Fitting a minibinder to an Actinomycetes transcriptional regulator

Our target is a transcriptional regulator from Actinomycetes, or possibly one domain of it, with this sequence: MIFETYGPILDLEKVISAPHAGLAETVPTIYRLLVEALSREPRVLPAMLAEVLARPHDPALQALRRHFIPRMLAGLGQWLANEMTAGRIRTLPVPLLMQQMIGPVLIHFMTRPATGEIPGLDLPGTEETCAVFAEAFLHAVAVDDVGGRDE

The site is mostly helical. It offers nonpolar side chains such as V44, M48, L61, L64 and F68, along with the polar E51, Q62, R66 and H67.

We start from this 77-residue minibinder: PSGVSKEKIDREDERADELQEKFDKGEISKEELKELRELYIREFDRLKEAFGPVFDEEQIRVLNEFMEEFLETYSPV

Backbone model:
Amino acid sequence: MIFETYGPILDLEKVISAPHAGLAETVPTIYRLLVEALSREPRVLPAMLAEVLARPHDPALQALRRHFIPRMLAGLGQWLANEMTAGRIRTLPVPLLMQQMIGPVLIHFMTRPATGEIPGLDLPGTEETCAVFAEAFLHAVAVDDVGGRDE
Amino acid sequence: PSGVSKEKIDREDERADELQEKFDKGEISKEELKELRELYIREFDRLKEAFGPVFDEEQIRVLNEFMEEFLETYSPV
Repeated sequence: MIFETYGPILDLEKVISAPHAGLAETVPTIYRLLVEALSREPRVLPAMLAEVLARPHDPALQALRRHFIPRMLAGLGQWLANEMTAGRIRTLPVPLLMQQMIGPVLIHFMTRPATGEIPGLDLPGTEETCAVFAEAFLHAVAVDDVGGRDE
Repeated sequence: PSGVSKEKIDREDERADELQEKFDKGEISKEELKELRELYIREFDRLKEAFGPVFDEEQIRVLNEFMEEFLETYSPV
């Protein structure tokens, strides 16, 4: 564990290393950890991510793009690769799987403080939002039946 | 003025990548571990300069805590 200050994201290794609990339990747990990290006060992680996106070529931020952010996500990438190798997730490029999994949660929770000011935009609460995203991700990538259909 | 160029930053970060790979494989020497730790300290110093104008005091404190936790992995045994 390298980053106890952002422990929920860095505890992903604990989640992915635990005895196999199945995709239906693991993915929602990963989302809860991500939400805890993105919602933690003071908002340091969202601010750093926003700057990296706004200044993609700034050498002062190169360490975030090259070392720190990839280190935070390395365990998740390995977990996705392992699940593909085991046949539980469809074979796709790991970076695209990671974006598909994390992207909606990142966008939703990074922008949520601002979206409450948009007339007519009424977003579900945190728990419902994570459930919707987890269900959508698993529907898209989980292999429903690994043994019965291919025999 | 720092005098640190993008070219020097690129070279240092490429060196850090090489050393990190050795660290991950358990093949890093004591001298190389010290070098890797120093490279990461410089990276954090640059980040603190970049965020100093826009972070408040509490955000800087959290960034420093993050840095300390990160660097502990690369401390000598």

Its first helix meets the target around P59, Q62 and R66, its second lies against L64 and F68, and its third reaches P42 and V44. Every structure and binding change we discuss comes from a computer prediction, and none is measured. Each round makes substitutions in the best binder so far, which we call the parent.

Round 1 makes L47V/F51V/V54T in helix 2, and predicted affinity is higher. Binder V47 keeps target L64 and trades F68 for A63, while V51 retains only target E51 of the phenylalanine's partners. The new T54 hydrogen-bonds to that glutamate, as valine could not. The binder also shifts, letting its E43 form a salt bridge with target R66. These polar gains may outweigh the lost packing, though we cannot separate the substitutions. All three carry forward.

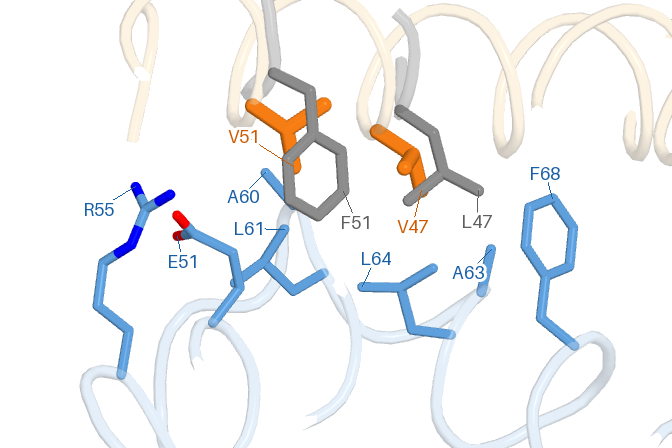
L47V and F51V near target E51, L61 and L64, with old side chains gray, new ones orange and target residues blue. Throughout, dashed lines are the polar contacts of just the one model drawn; only those that persist from model to model count as bonds in the text.

Round 2 tries E58M/L63Q in helix 3, and predicted affinity is much lower. Binder position 58 moves from target P42 to E41, and position 63 lets go of target F68. A polar amide probably suits that aromatic neighbour less well than leucine. The binder also moves and loses its salt bridge from E43.

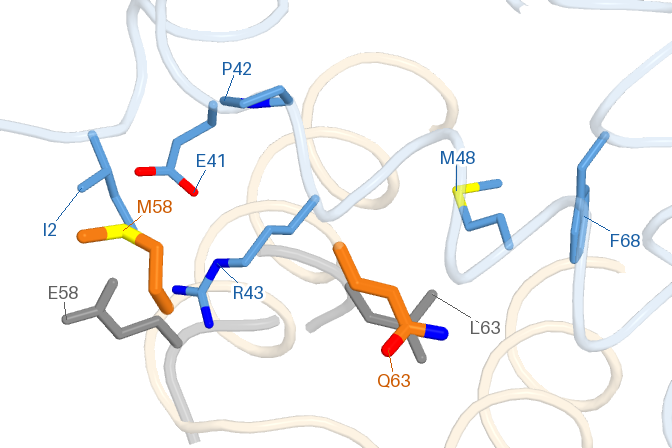
E58M and L63Q with target E41, P42 and F68.

With F44D/E58Y/E72P in round 3, predicted affinity falls sharply. In the parent, F44 rests against target A63 and F68, and E58 against target P42. The variant cannot be placed reliably, so we can only infer causes: a charge replaces a nonpolar contact, and proline may disrupt helix 3.

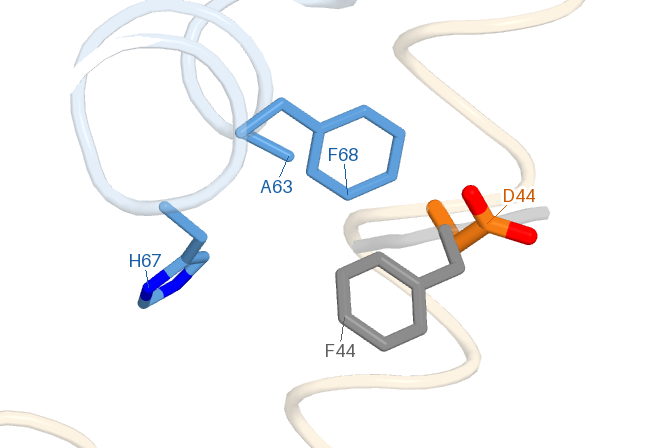
F44D, overlaid on the parent's pose, beside target A63, H67 and F68.

Round 4 brings V47D/E65L and a lower predicted affinity. Where valine touched target A63 and L64, binder D47 hydrogen-bonds to the target backbone from Q62 to L64. Binder position 65 only grazes the target either way. The extra bonds may not repay the cost of stripping water from a carboxylate.

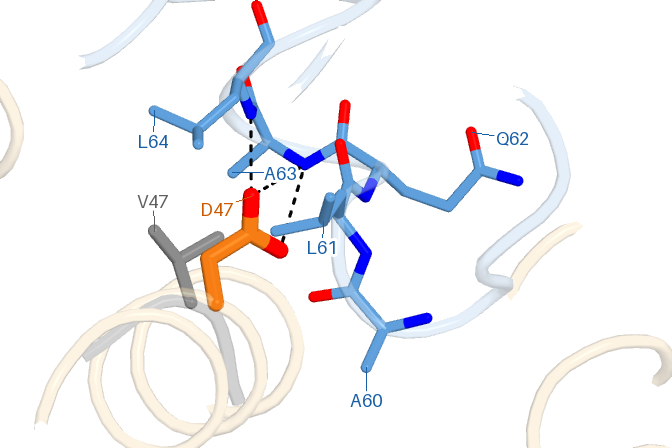
V47D beside the target stretch from A60 to L64.

In round 5, Y40N/V62A leaves predicted affinity far lower. The parent's Y40 leans on target H67, and its V62 on target P42 and V44. Shrinking both plausibly weakens two separate patches, but the variant has no dependable pose in which to check this.

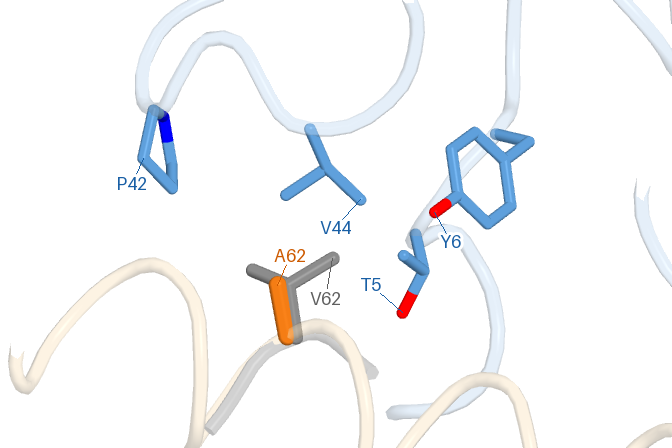
V62A, superimposed on the parent's pose, near target P42 and V44.

Round 6 tests D13Y/V47W/E65Y, and again predicted affinity is much lower. The parent's D13 touches target R66, and its V47 sits against target A63 and L64. Tryptophan may be too bulky there, although with three new aromatic rings and an uncertain placement, that remains a guess.

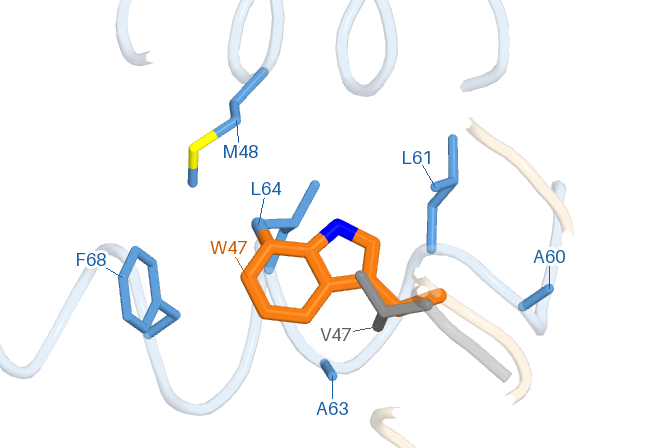
V47W among target A63, L64 and F68.

For P1I/E69P, in round 7, predicted affinity is lower. Binder position 1 makes no lasting contact before or after, while position 69 slips from target F3 to I2. Proline lacks the backbone hydrogen that a helix needs, so strain in helix 3 is a reasonable suspect.

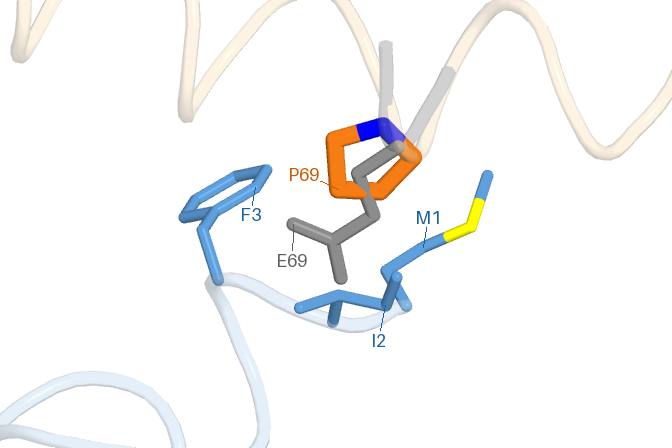
E69P next to target M1, I2 and F3.

Round 8, P1R/E58V, also lowers predicted affinity. The binder's first residue still has no steady partner, and V58 gives up target P42 to merely brush R43. In the shifted pose, binder D56 gains a salt bridge to target R43, but helix 2 loses contacts with target A60, A63 and R66, which may be the greater cost.

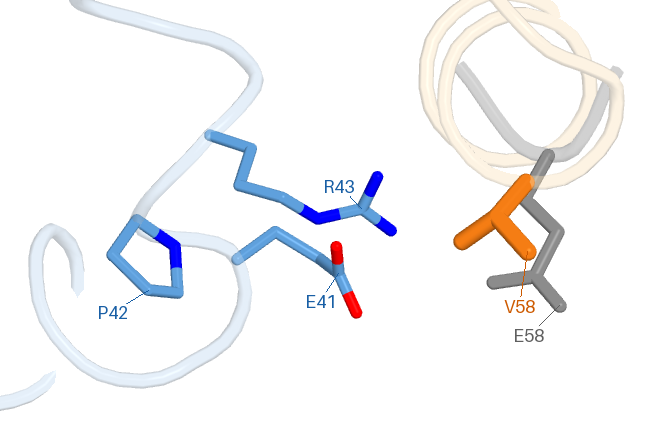
E58V alongside target E41, P42 and R43.

Round 9 introduces K6L/F66W, with predicted affinity about unchanged. Binder position 6 touches target P59 as either residue. Binder W66 leaves target F68 and spreads across G7, P8, V44, L45 and M48. That broader contact brings no net gain in this pairing, so the parent stays.

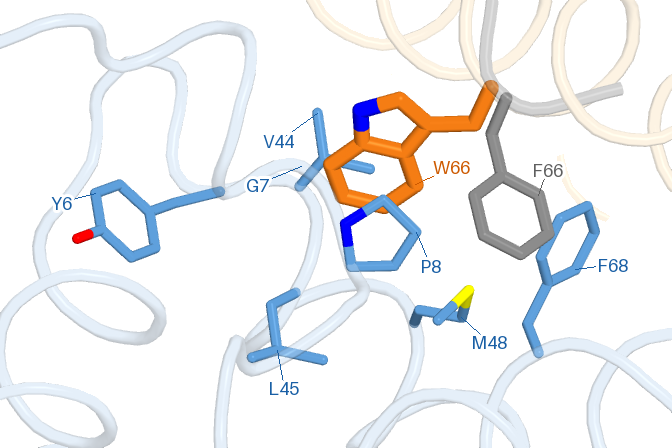
F66W with target P8, V44, L45, M48 and F68.

Round 10 makes I9N/V62I, and predicted affinity drops. Binder N9 scarcely reaches target P59, which isoleucine covered, while I62 keeps target P42 and V44 and adds T5. Losing nonpolar contact with the P59 ring seems the likelier cause, though neither substitution is tested alone.

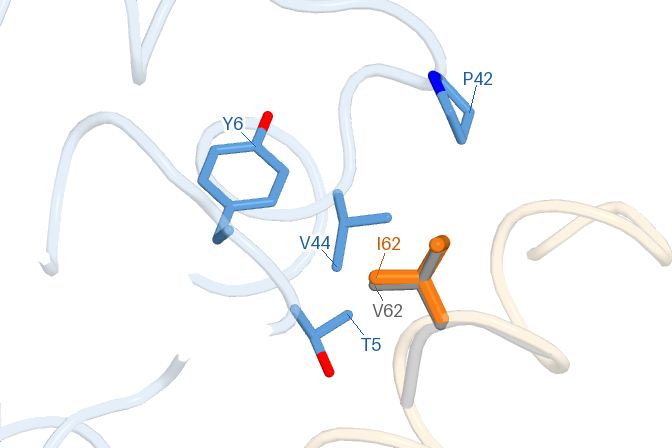
V62I near target T5, P42 and V44.

After E43G/V51L in round 11, predicted affinity is essentially level. Glycine gives up the salt bridge to target R66 and the hydrogen bond to H67. Meanwhile binder L51 adds target L61, and a shift lets binder D13 hydrogen-bond to target Q62 and H67. The binder's E43 therefore looks replaceable, given some compensation. We keep the parent.

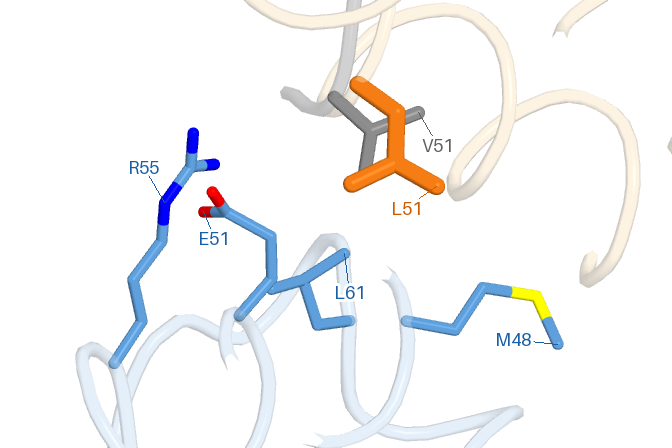
V51L beside target M48, E51 and L61.

Round 12 combines E43L/F55S, and predicted affinity comes out lower. Binder L43 exchanges the glutamate's polar bonds for contact with target A63. In the loop after helix 2, serine loses the phenylalanine's hold on target A47 and M48. Either could matter, but the previous round makes the missing ring more suspect.

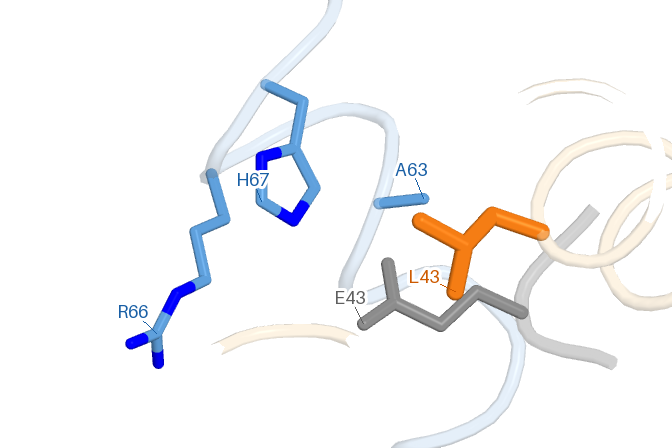
E43L with target A63, R66 and H67.

In round 13, D10G/F44W/E58K makes little difference to predicted affinity. Glycine drops a hydrogen bond to target Q62, tryptophan keeps target A63 while swapping F68 for L64, and lysine still lies against target P42. Perhaps that last contact matters more than the charge at binder position 58. None of these is retained.

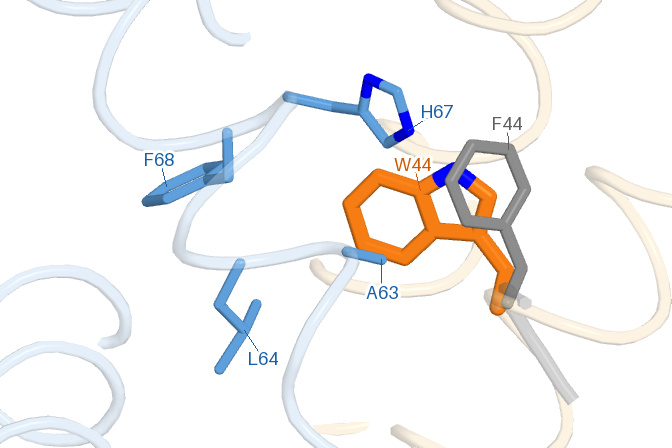
F44W among target A63, L64 and F68.

Round 14 tries I9Y/T54Y, giving lower predicted affinity. Binder Y9 keeps target P59 and adds A60, while Y54 touches target E51 without threonine's hydrogen bond. The binder shifts, and its F44 and V47 both leave target A63. The larger rings may be displacing helix 2.

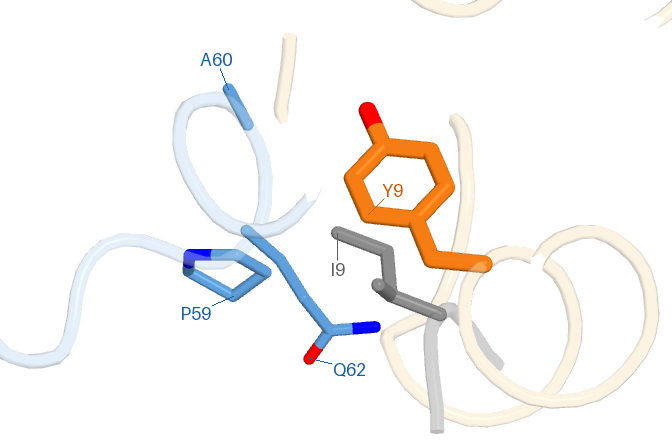
I9Y near target P59, A60 and Q62.

With D13S/F66W in round 15, predicted affinity is higher. Binder D13 rested against target R66, whereas S13 hydrogen-bonds to target Q62. Binder W66 trades target F68 for Y6, V44, L45 and M48, a largely nonpolar surface suited to an indole ring. The same tryptophan gave no gain alongside K6L, so serine may be contributing, or K6L may have masked a benefit. This variant becomes the parent.

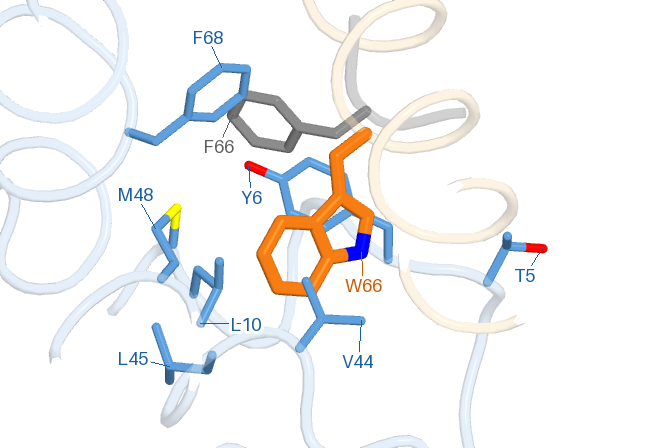
F66W with target Y6, V44, L45 and M48.

Round 16 makes A50L/M67E, and predicted affinity is far lower. Binder A50 had a backbone hydrogen bond with target R55; leucine instead presses against R55, D58, A60 and L61. Binder E67 loses methionine's contact with target F68, and the pose changes, costing contacts at target P42. Crowding at position 50, the new negative charge, or both could be responsible.

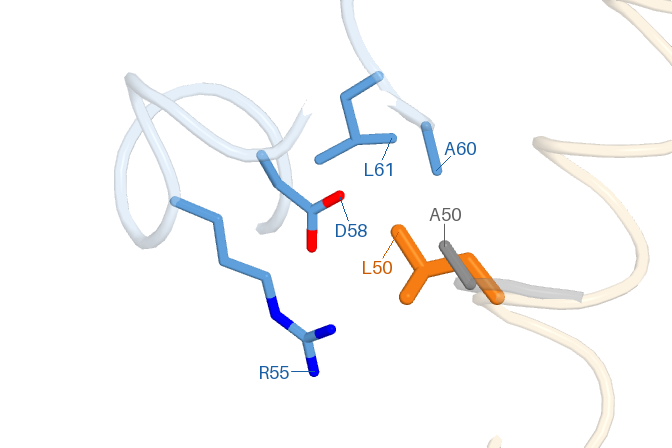
A50L beside target R55, D58, A60 and L61.

Round 17 pairs E43L/M67K, and predicted affinity rises. Binder L43 gives up polar bonds to target R66 and H67 and settles against A63 and F68. Binder position 67 loses target F68, but the binder's Y40 and V47 now reach that ring, and its S13 switches its hydrogen bond from target Q62 to H67. Closer nonpolar packing around F68 is a plausible explanation, and it suggests that F55S was the liability in round 12. Both substitutions are kept.

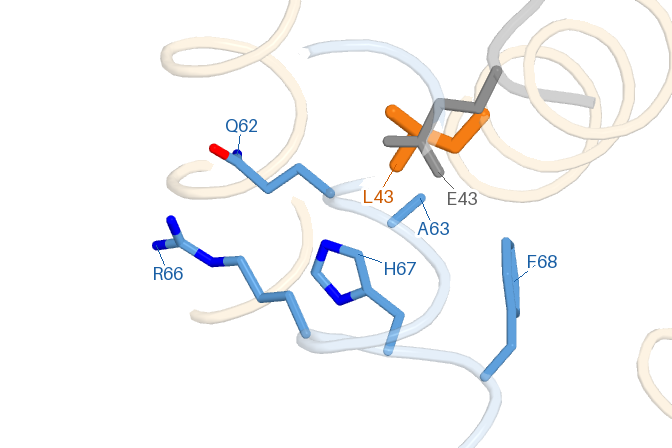
E43L near target A63, R66, H67 and F68.

That gives us the best design overall, carrying D13S/E43L/L47V/F51V/V54T/F66W/M67K, with a predicted affinity much higher than at the start: PSGVSKEKIDRESERADELQEKFDKGEISKEELKELRELYIRLFDRVKEAVGPTFDEEQIRVLNEWKEEFLETYSPV

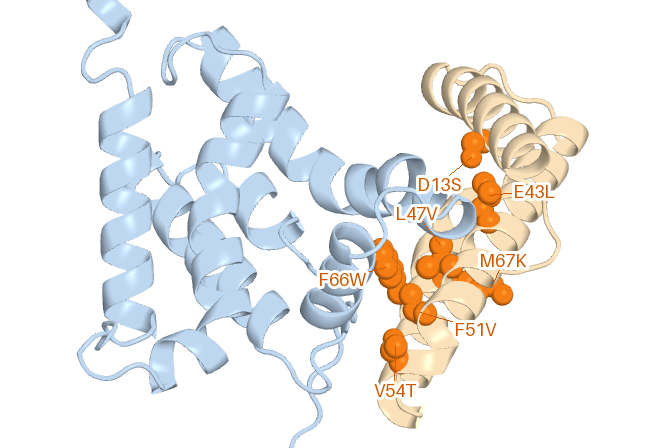
The whole final complex, with the target pale blue, the binder pale orange and side chains that differ from the start as orange spheres.

So what does this target want from a binder? The predictions favor a nonpolar core around target F68, supplied by binder Y40, L43, F44, V47, W66 and F70, with W66 also reaching target I9, M48 and L64. Beside that core, they favor an aromatic ring at binder position 55 against target A47 and M48, valine at 62 against target P42 and V44, and isoleucine at 9 against target P59. For the polar residues, they favor short partners: binder S13 for target H67 and T54 for target E51, while the untouched D17 pairs with target R66.

Because the substitutions always came in groups, the warnings are inferences. The predictions lean against aspartate at binder positions 44 and 47, bulky residues at 47, 50 and 54, polar replacements at 9, 55 and 63, and proline within helix 3. Across these rounds, they favor side chains that fit the space and chemistry of their patch over those that simply touch more of it.